# Side-chain swaps in a minibinder for a rhodanese-like protein

The target is a rhodanese-like domain-containing protein from Acidiphilium acidophilum.

Target sequence: MSELRCEVSIPTAREMIAIGAGLLIDVRQAFELELEGHIPGAVHVPLFTFKNSLGKPLDQDEQEMLDAEEPDRKNAAMFVMDLNKLYFAKERPCFLCLCNSGRRSLYAAKLLSDLGYTHSYSVRGGWRDWRSPDHAAPEFLPAGILDARDGVAAA

Starting binder sequence: SPLAKMHVDIQTLIRNAPENGKRNVARLLLGYMQEVLAEARGRGDARAARETEAIIRYNRRVIAS

Modelled complex:
């Protein structure tokens, strides 16, 4: 397996969105949106969710997902099925996955790449950094960004 | 019905998956469907078990191609 460049900087992600080449995917759990707010322009597709509720102990599978920041098989399958509802067979944007710190979204980008969605990226630094006005300049453009415009509506 | 919706979603997902990823998509979904089947059998839900078996059979044909 080649080591994929599955991350983009925040300035690069913003540029991709501005030219219509990227779709922002918020992979956080629903309670995080309740507490931290909705991310403007993002489609919410959680990578995994816990059953609920504040104050209840996590079961073993949920604790393992929390510790690893990785979904179990059920949650991975649900994530992909939910995301596929956004896919148009002939044209699709690059997926730009975002979570709070970037770790869950990196897993999501790698999972999507393994499933053949090769223009899938994690936004480095996550929502924590996204909402800050101070950002580094773009570090790189992902390979094939100019070619990807064929899969996105005209900008 | 949740299982009927799941069946349609699985077929749509495999149909729309990139060619170089269809096998991996089917493998992910087949793994989950085996868990669903085991749960249905454990609770004695014969209809859910039969419907889940049909989904698994369909996906195995996709993997074998």

All structures and effects described here are computed, and none has been confirmed by experiment.

## E35V

What happens when valine replaces E35 in the binder's second helix?

Result: The swap is predicted to be neutral. E35 forms a salt bridge with target R73, whereas valine makes no lasting contact. Binder Y32 also loses R73, while L28 gains target L115, so the bridge seems dispensable here. The parent sequence, meaning the best design so far, is unchanged.

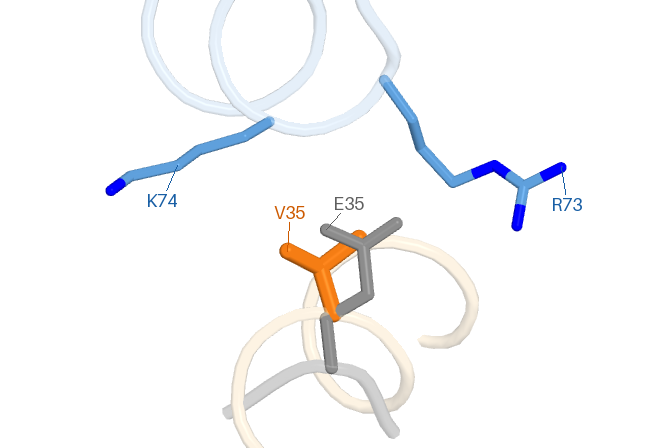
E35V near target R73 and K74, with the old side chain gray, the new one orange and target residues blue. Here and below, any dashes link polar atoms that lie close in one sampled model; some don't hold up in repeat predictions, and the text doesn't count them.

## Y32T

How does threonine compare with this helix 2 tyrosine?

Result: The variant is predicted to bind better and becomes the parent sequence. Threonine keeps tyrosine's contacts with target R73, K74 and A77 and adds a hydrogen bond to the R73 backbone. Binder I10 gains target M81 and E39 forms a salt bridge with target K74, although L28 loses target V80. The smaller residue may let the helices settle differently.

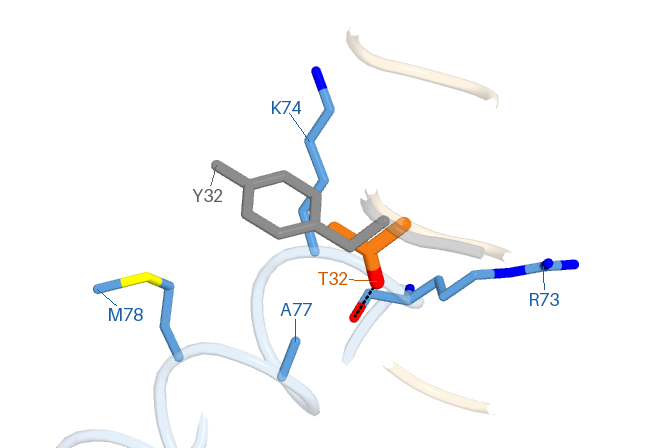
Y32T beside target R73, K74, A77 and M78.

## G21I

What does isoleucine do in place of this helix 2 glycine?

Result: It is predicted to impair binding severely. G21 only grazes target L115 and G116, and the variant has no reliable docked arrangement. A branched side chain may not fit so near the target.

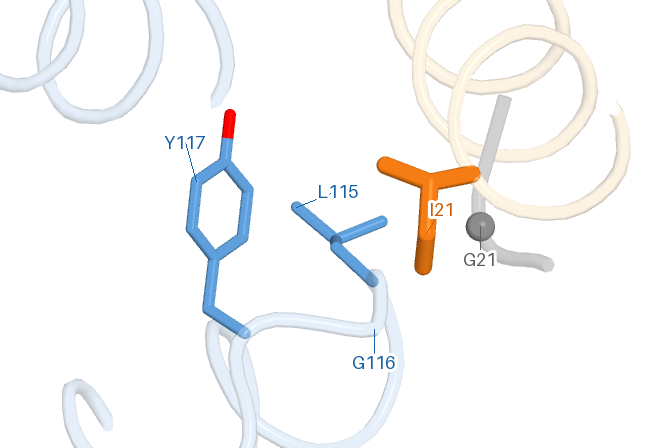
G21I overlaid on the parent's pose, with target L115, G116 and Y117.

## T12D

What follows from putting aspartate at position 12 in helix 1?

Result: The swap is computed to be highly favorable and joins the parent sequence. Threonine only brushes target N84, but aspartate hydrogen-bonds to it, and binder N16 now does too. A carboxylate is a good acceptor for asparagine's amide hydrogens, which plausibly explains the gain.

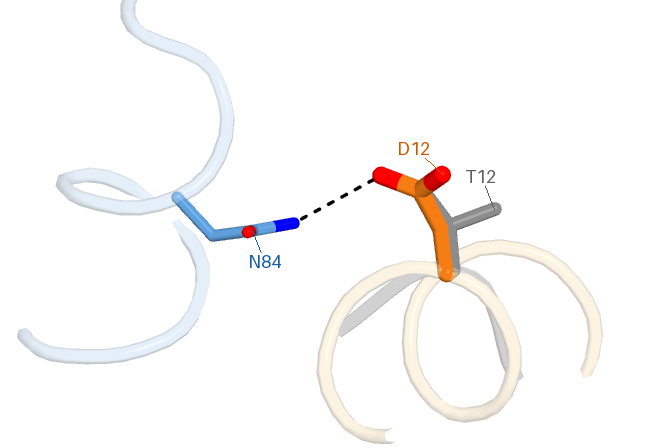
T12D beside target N84.

## L28E

How does glutamate fare at position 28 in helix 2?

Result: The variant is predicted to bind much worse, and its placement becomes uncertain. L28 rests against target A76 and A77, whose methyl groups offer nothing to offset the cost of burying a charge.

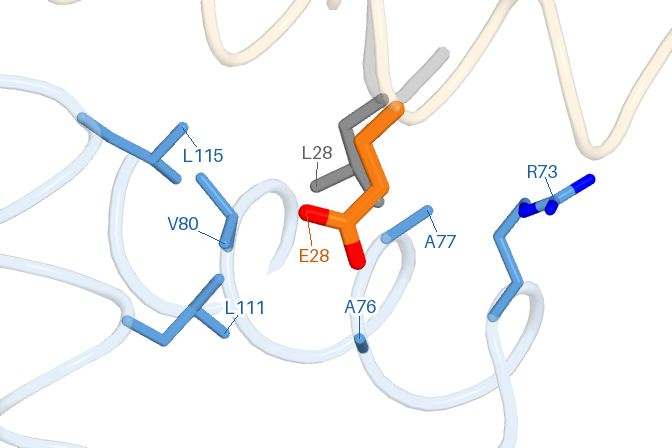
L28E overlaid on the parent's pose, with target R73, A76, A77 and V80.

## P18V

What is the effect of valine at this proline in the loop after helix 1?

Result: The swap is predicted to be strongly deleterious. P18 lies against target G116 and Y117, and no dependable complex emerges with valine. Both residues are nonpolar, so proline's ring shape or backbone restraint may be what counts.

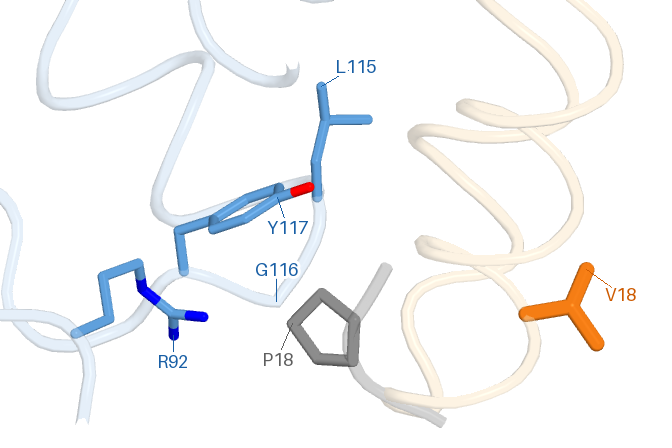
P18V overlaid on the parent's pose, with target G116 and Y117.

## V25E

What happens when this helix 2 valine becomes glutamate?

Result: The change is computed to be very unfavorable, leaving the docking unresolved. V25 contacts target L115, and a longer, charged side chain probably suits that hydrophobic neighbor poorly.

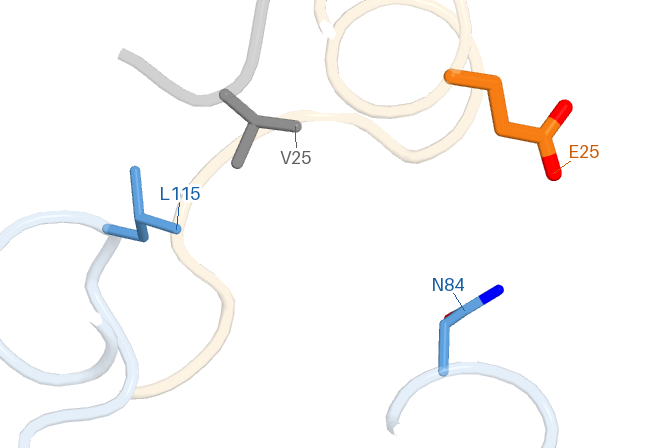
V25E overlaid on the parent's pose, with target N84 and L115.

## L13A+E35P

How do alanine in helix 1 and proline in helix 2 act together?

Result: The pair is predicted to impair binding greatly, and no trustworthy arrangement remains. L13 covers target V80, M81 and N84, which alanine is probably too short to do. Proline removes the bridge from E35 to target R73 and may distort the helix. Either swap could be responsible.

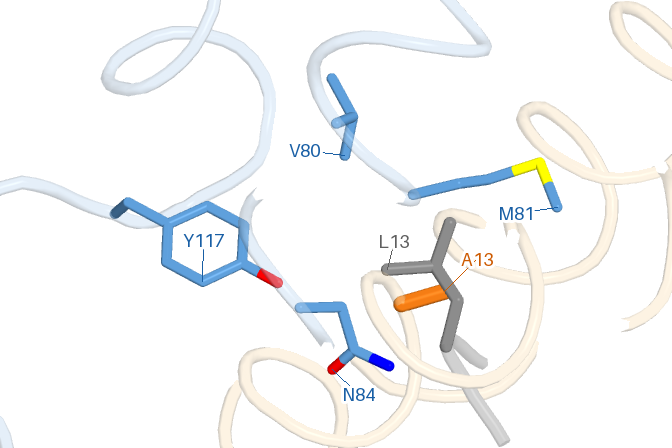
L13A overlaid on the parent's pose, with target V80, M81 and N84.

## A17K

What does lysine do at loop position 17?

Result: Much worse binding is predicted, with no clear docking. A17 makes only slight contact with target Y117, which explains little, though a long side chain might crowd the loop.

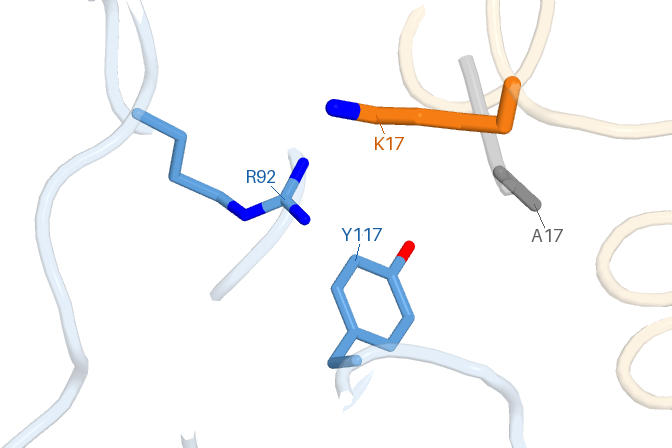
A17K overlaid on the parent's pose, with target R92 and Y117.

## P18F

How does an aromatic ring compare with the loop proline?

Result: Phenylalanine is computed to be highly unfavorable. The fit of P18 against target G116 and Y117 gives way to an uncertain complex. As with valine, hydrophobicity apparently cannot substitute for proline's geometry.

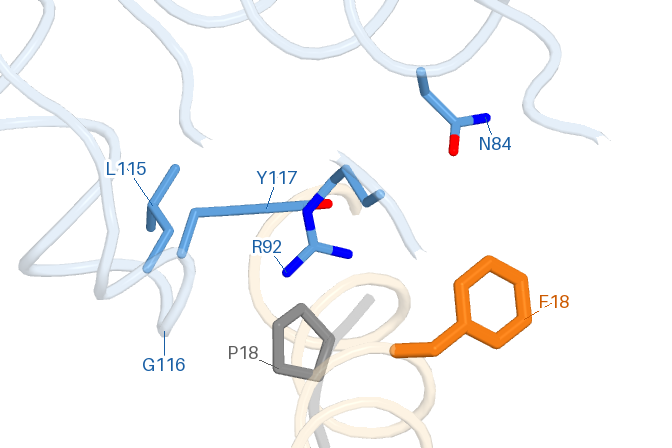
P18F overlaid on the parent's pose, with target L115, G116 and Y117.

## A17L

What about leucine, an uncharged option, at position 17?

Result: This swap is predicted to be severely deleterious. Alanine's light touch on target Y117 is replaced by no credible docking. Since lysine behaves alike, size is a likelier cause than charge.

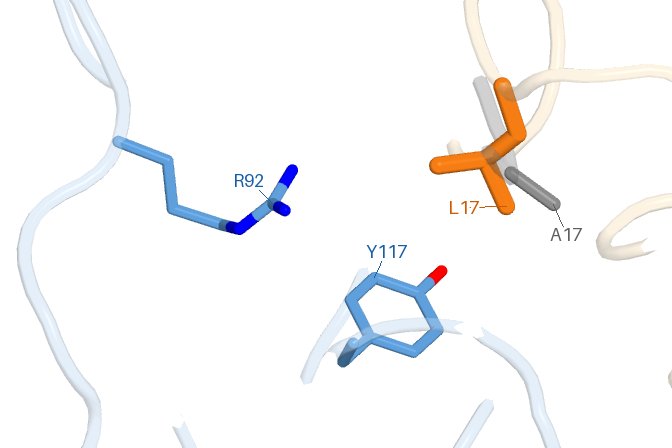
A17L overlaid on the parent's pose, with target R92 and Y117.

## L13Q+E39W

What follows from glutamine in helix 1 combined with tryptophan in helix 2?

Result: The variant is predicted to bind far worse and cannot be placed with confidence. Glutamine puts a polar group where L13 meets target V80, M81 and N84, while tryptophan cannot keep the salt bridge from E39 to target K74. Their effects cannot be separated.

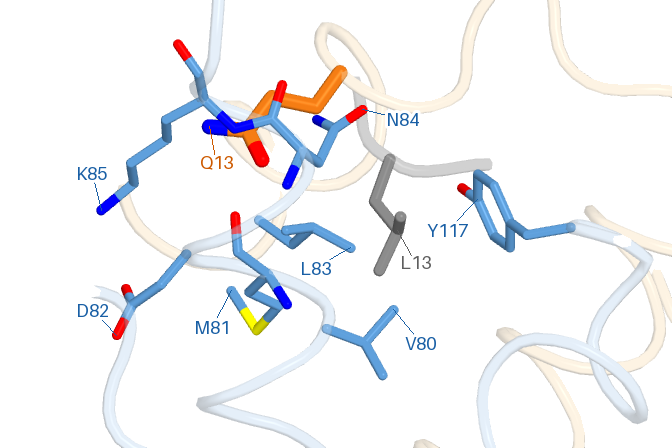
L13Q overlaid on the parent's pose, with target V80, M81 and N84.

## K5W

What happens when tryptophan replaces this helix 1 lysine?

Result: The swap is predicted to impair binding sharply, with no settled arrangement. K5 lies near the like charge of target K85, so removing it might seem helpful. The contacts do not explain the outcome, though tryptophan's bulk may play a part.

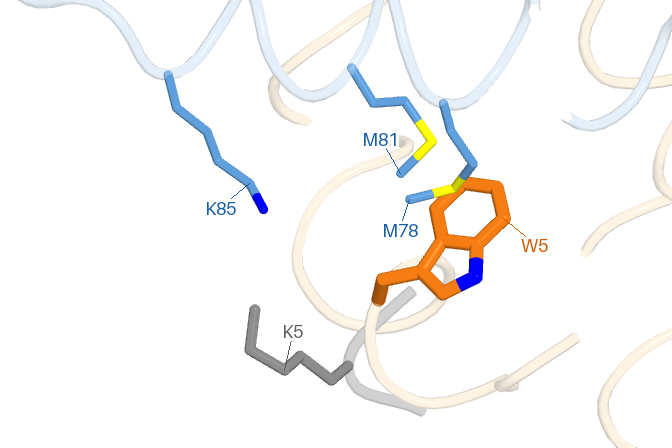
K5W overlaid on the parent's pose, with target M78, M81 and K85.

## V25T+T32Y

How does helix 2 respond to threonine at 25 and a return to tyrosine at 32?

Result: The pair is predicted to improve binding, and both swaps enter the parent sequence. T25 touches target L115 more lightly than valine does. Y32 keeps target K74 and A77 but lacks threonine's contact and hydrogen bond with R73. Binder M6 gains target M81, and E39 loses its bridge to K74. These mixed changes do not clearly explain the gain, and neither swap can be credited alone.

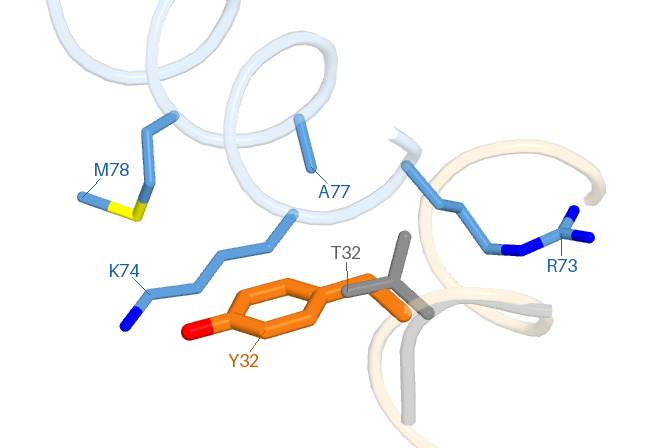
T32Y beside target R73, K74, A77 and M78.

## P18H

How does histidine's polar ring fare in place of the loop proline?

Result: It is computed to be strongly unfavorable. P18 nestles against target G116 and Y117, whereas the variant has no convincing placement. Three different replacements now point to a need for proline's compact, rigid ring.

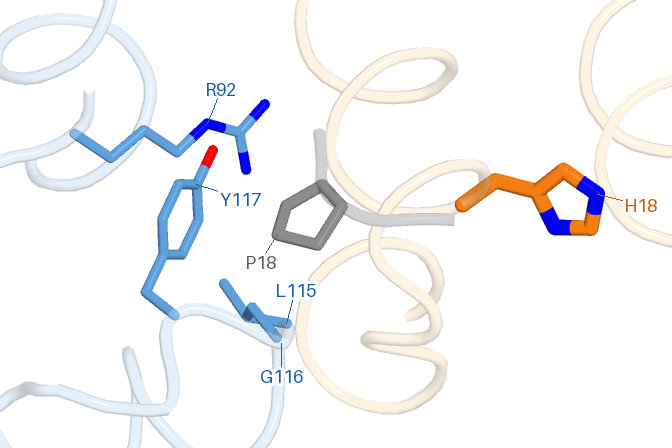
P18H overlaid on the parent's pose, with target G116 and Y117.

## R61E

What does reversing a charge in helix 3 do?

Result: The reversal is predicted to be neutral and is not kept. Neither arginine nor glutamate makes persistent contact with the target, which fits a position outside the interface.

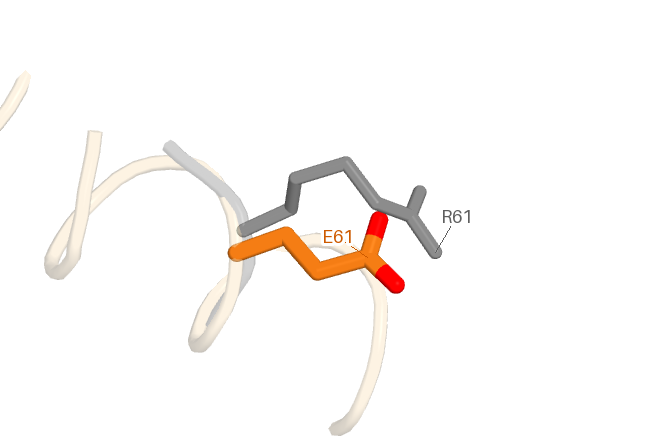
R61E, with no target residue close enough to be drawn.

## M6L+G31A

What is the effect of leucine in helix 1 together with alanine in helix 2?

Result: The variant is predicted to bind much worse. L6 contacts target M81 as methionine does, and A31 presses against target R73, which glycine only skims. No loss of contact accounts for the drop, and it cannot be assigned to either swap.

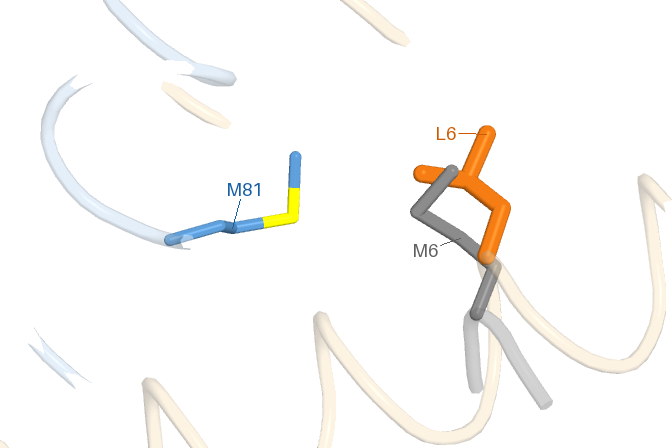
M6L beside target M81.

## N16R+L28R

What happens with arginine at both position 16 in helix 1 and position 28 in helix 2?

Result: The combination is predicted to be highly deleterious, and the docking becomes unreliable. It removes N16, a hydrogen-bond partner of target N84, and puts a bulky charge where L28 meets target A76 and A77. Either change could do harm.

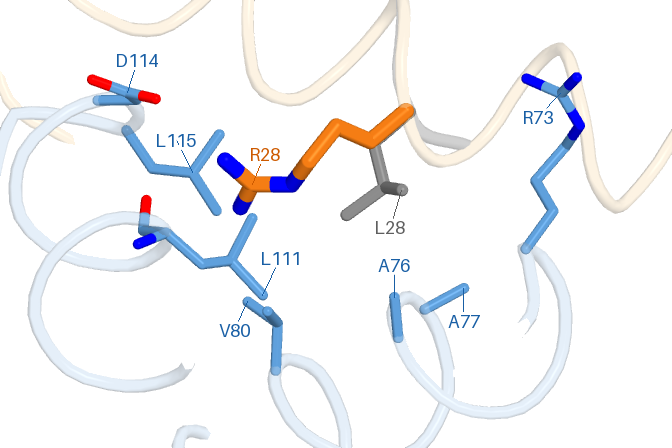
L28R overlaid on the parent's pose, with target A76, A77, V80 and L115.

## L28A

How does a small nonpolar residue compare with leucine at 28?

Result: Alanine is computed to be very unfavorable. It loses leucine's contacts with target A76 and A77 and forms no stable replacements. Together with the charged variants, this suggests that the site needs both nonpolar character and reach.

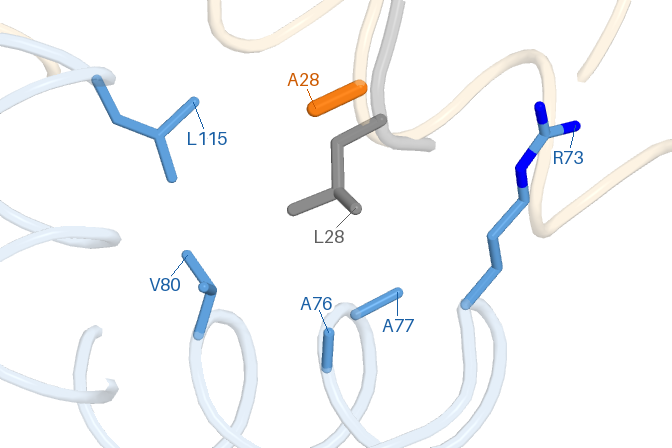
L28A beside target A76, A77 and V80.

## The final design and the target's preferences

The best design overall differs from the start by T12D+V25T, since position 32 returns to tyrosine. It is predicted to bind far better than the starting binder, with a confidently modelled interface.

Final binder sequence: SPLAKMHVDIQDLIRNAPENGKRNTARLLLGYMQEVLAEARGRGDARAARETEAIIRYNRRVIAS

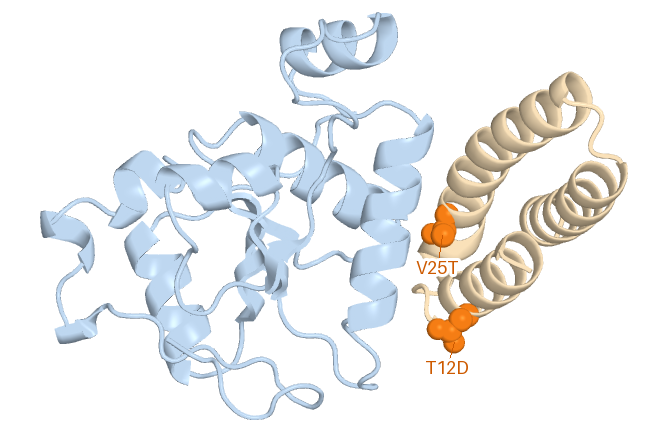
The final complex, with the target pale blue, the binder pale orange and side chains that differ from the start as orange spheres.

The predictions favor a nonpolar core, with binder M6, I10, L13 and L29 around target M81, and L28 against target A76 and A77. Leucine is preferred at 28 and probably at 13, although 13 changes only in paired swaps. Beside this core, target N84 favors hydrogen-bond partners, D12 together with N16. The loop favors proline at 18, against target G116 and Y117, and small residues nearby at 17 and 21.

Position 25 accepts valine or threonine, and position 32 accepts threonine or tyrosine against target K74 and A77. Binder N24 hydrogen-bonds to the backbone of target D114 but is untested. The salt bridges from E35 and E39 appear less important.

The predictions argue against charge or a shortened side chain at 28, glutamate at 25, replacing P18, and added bulk at 5, 17 or 21.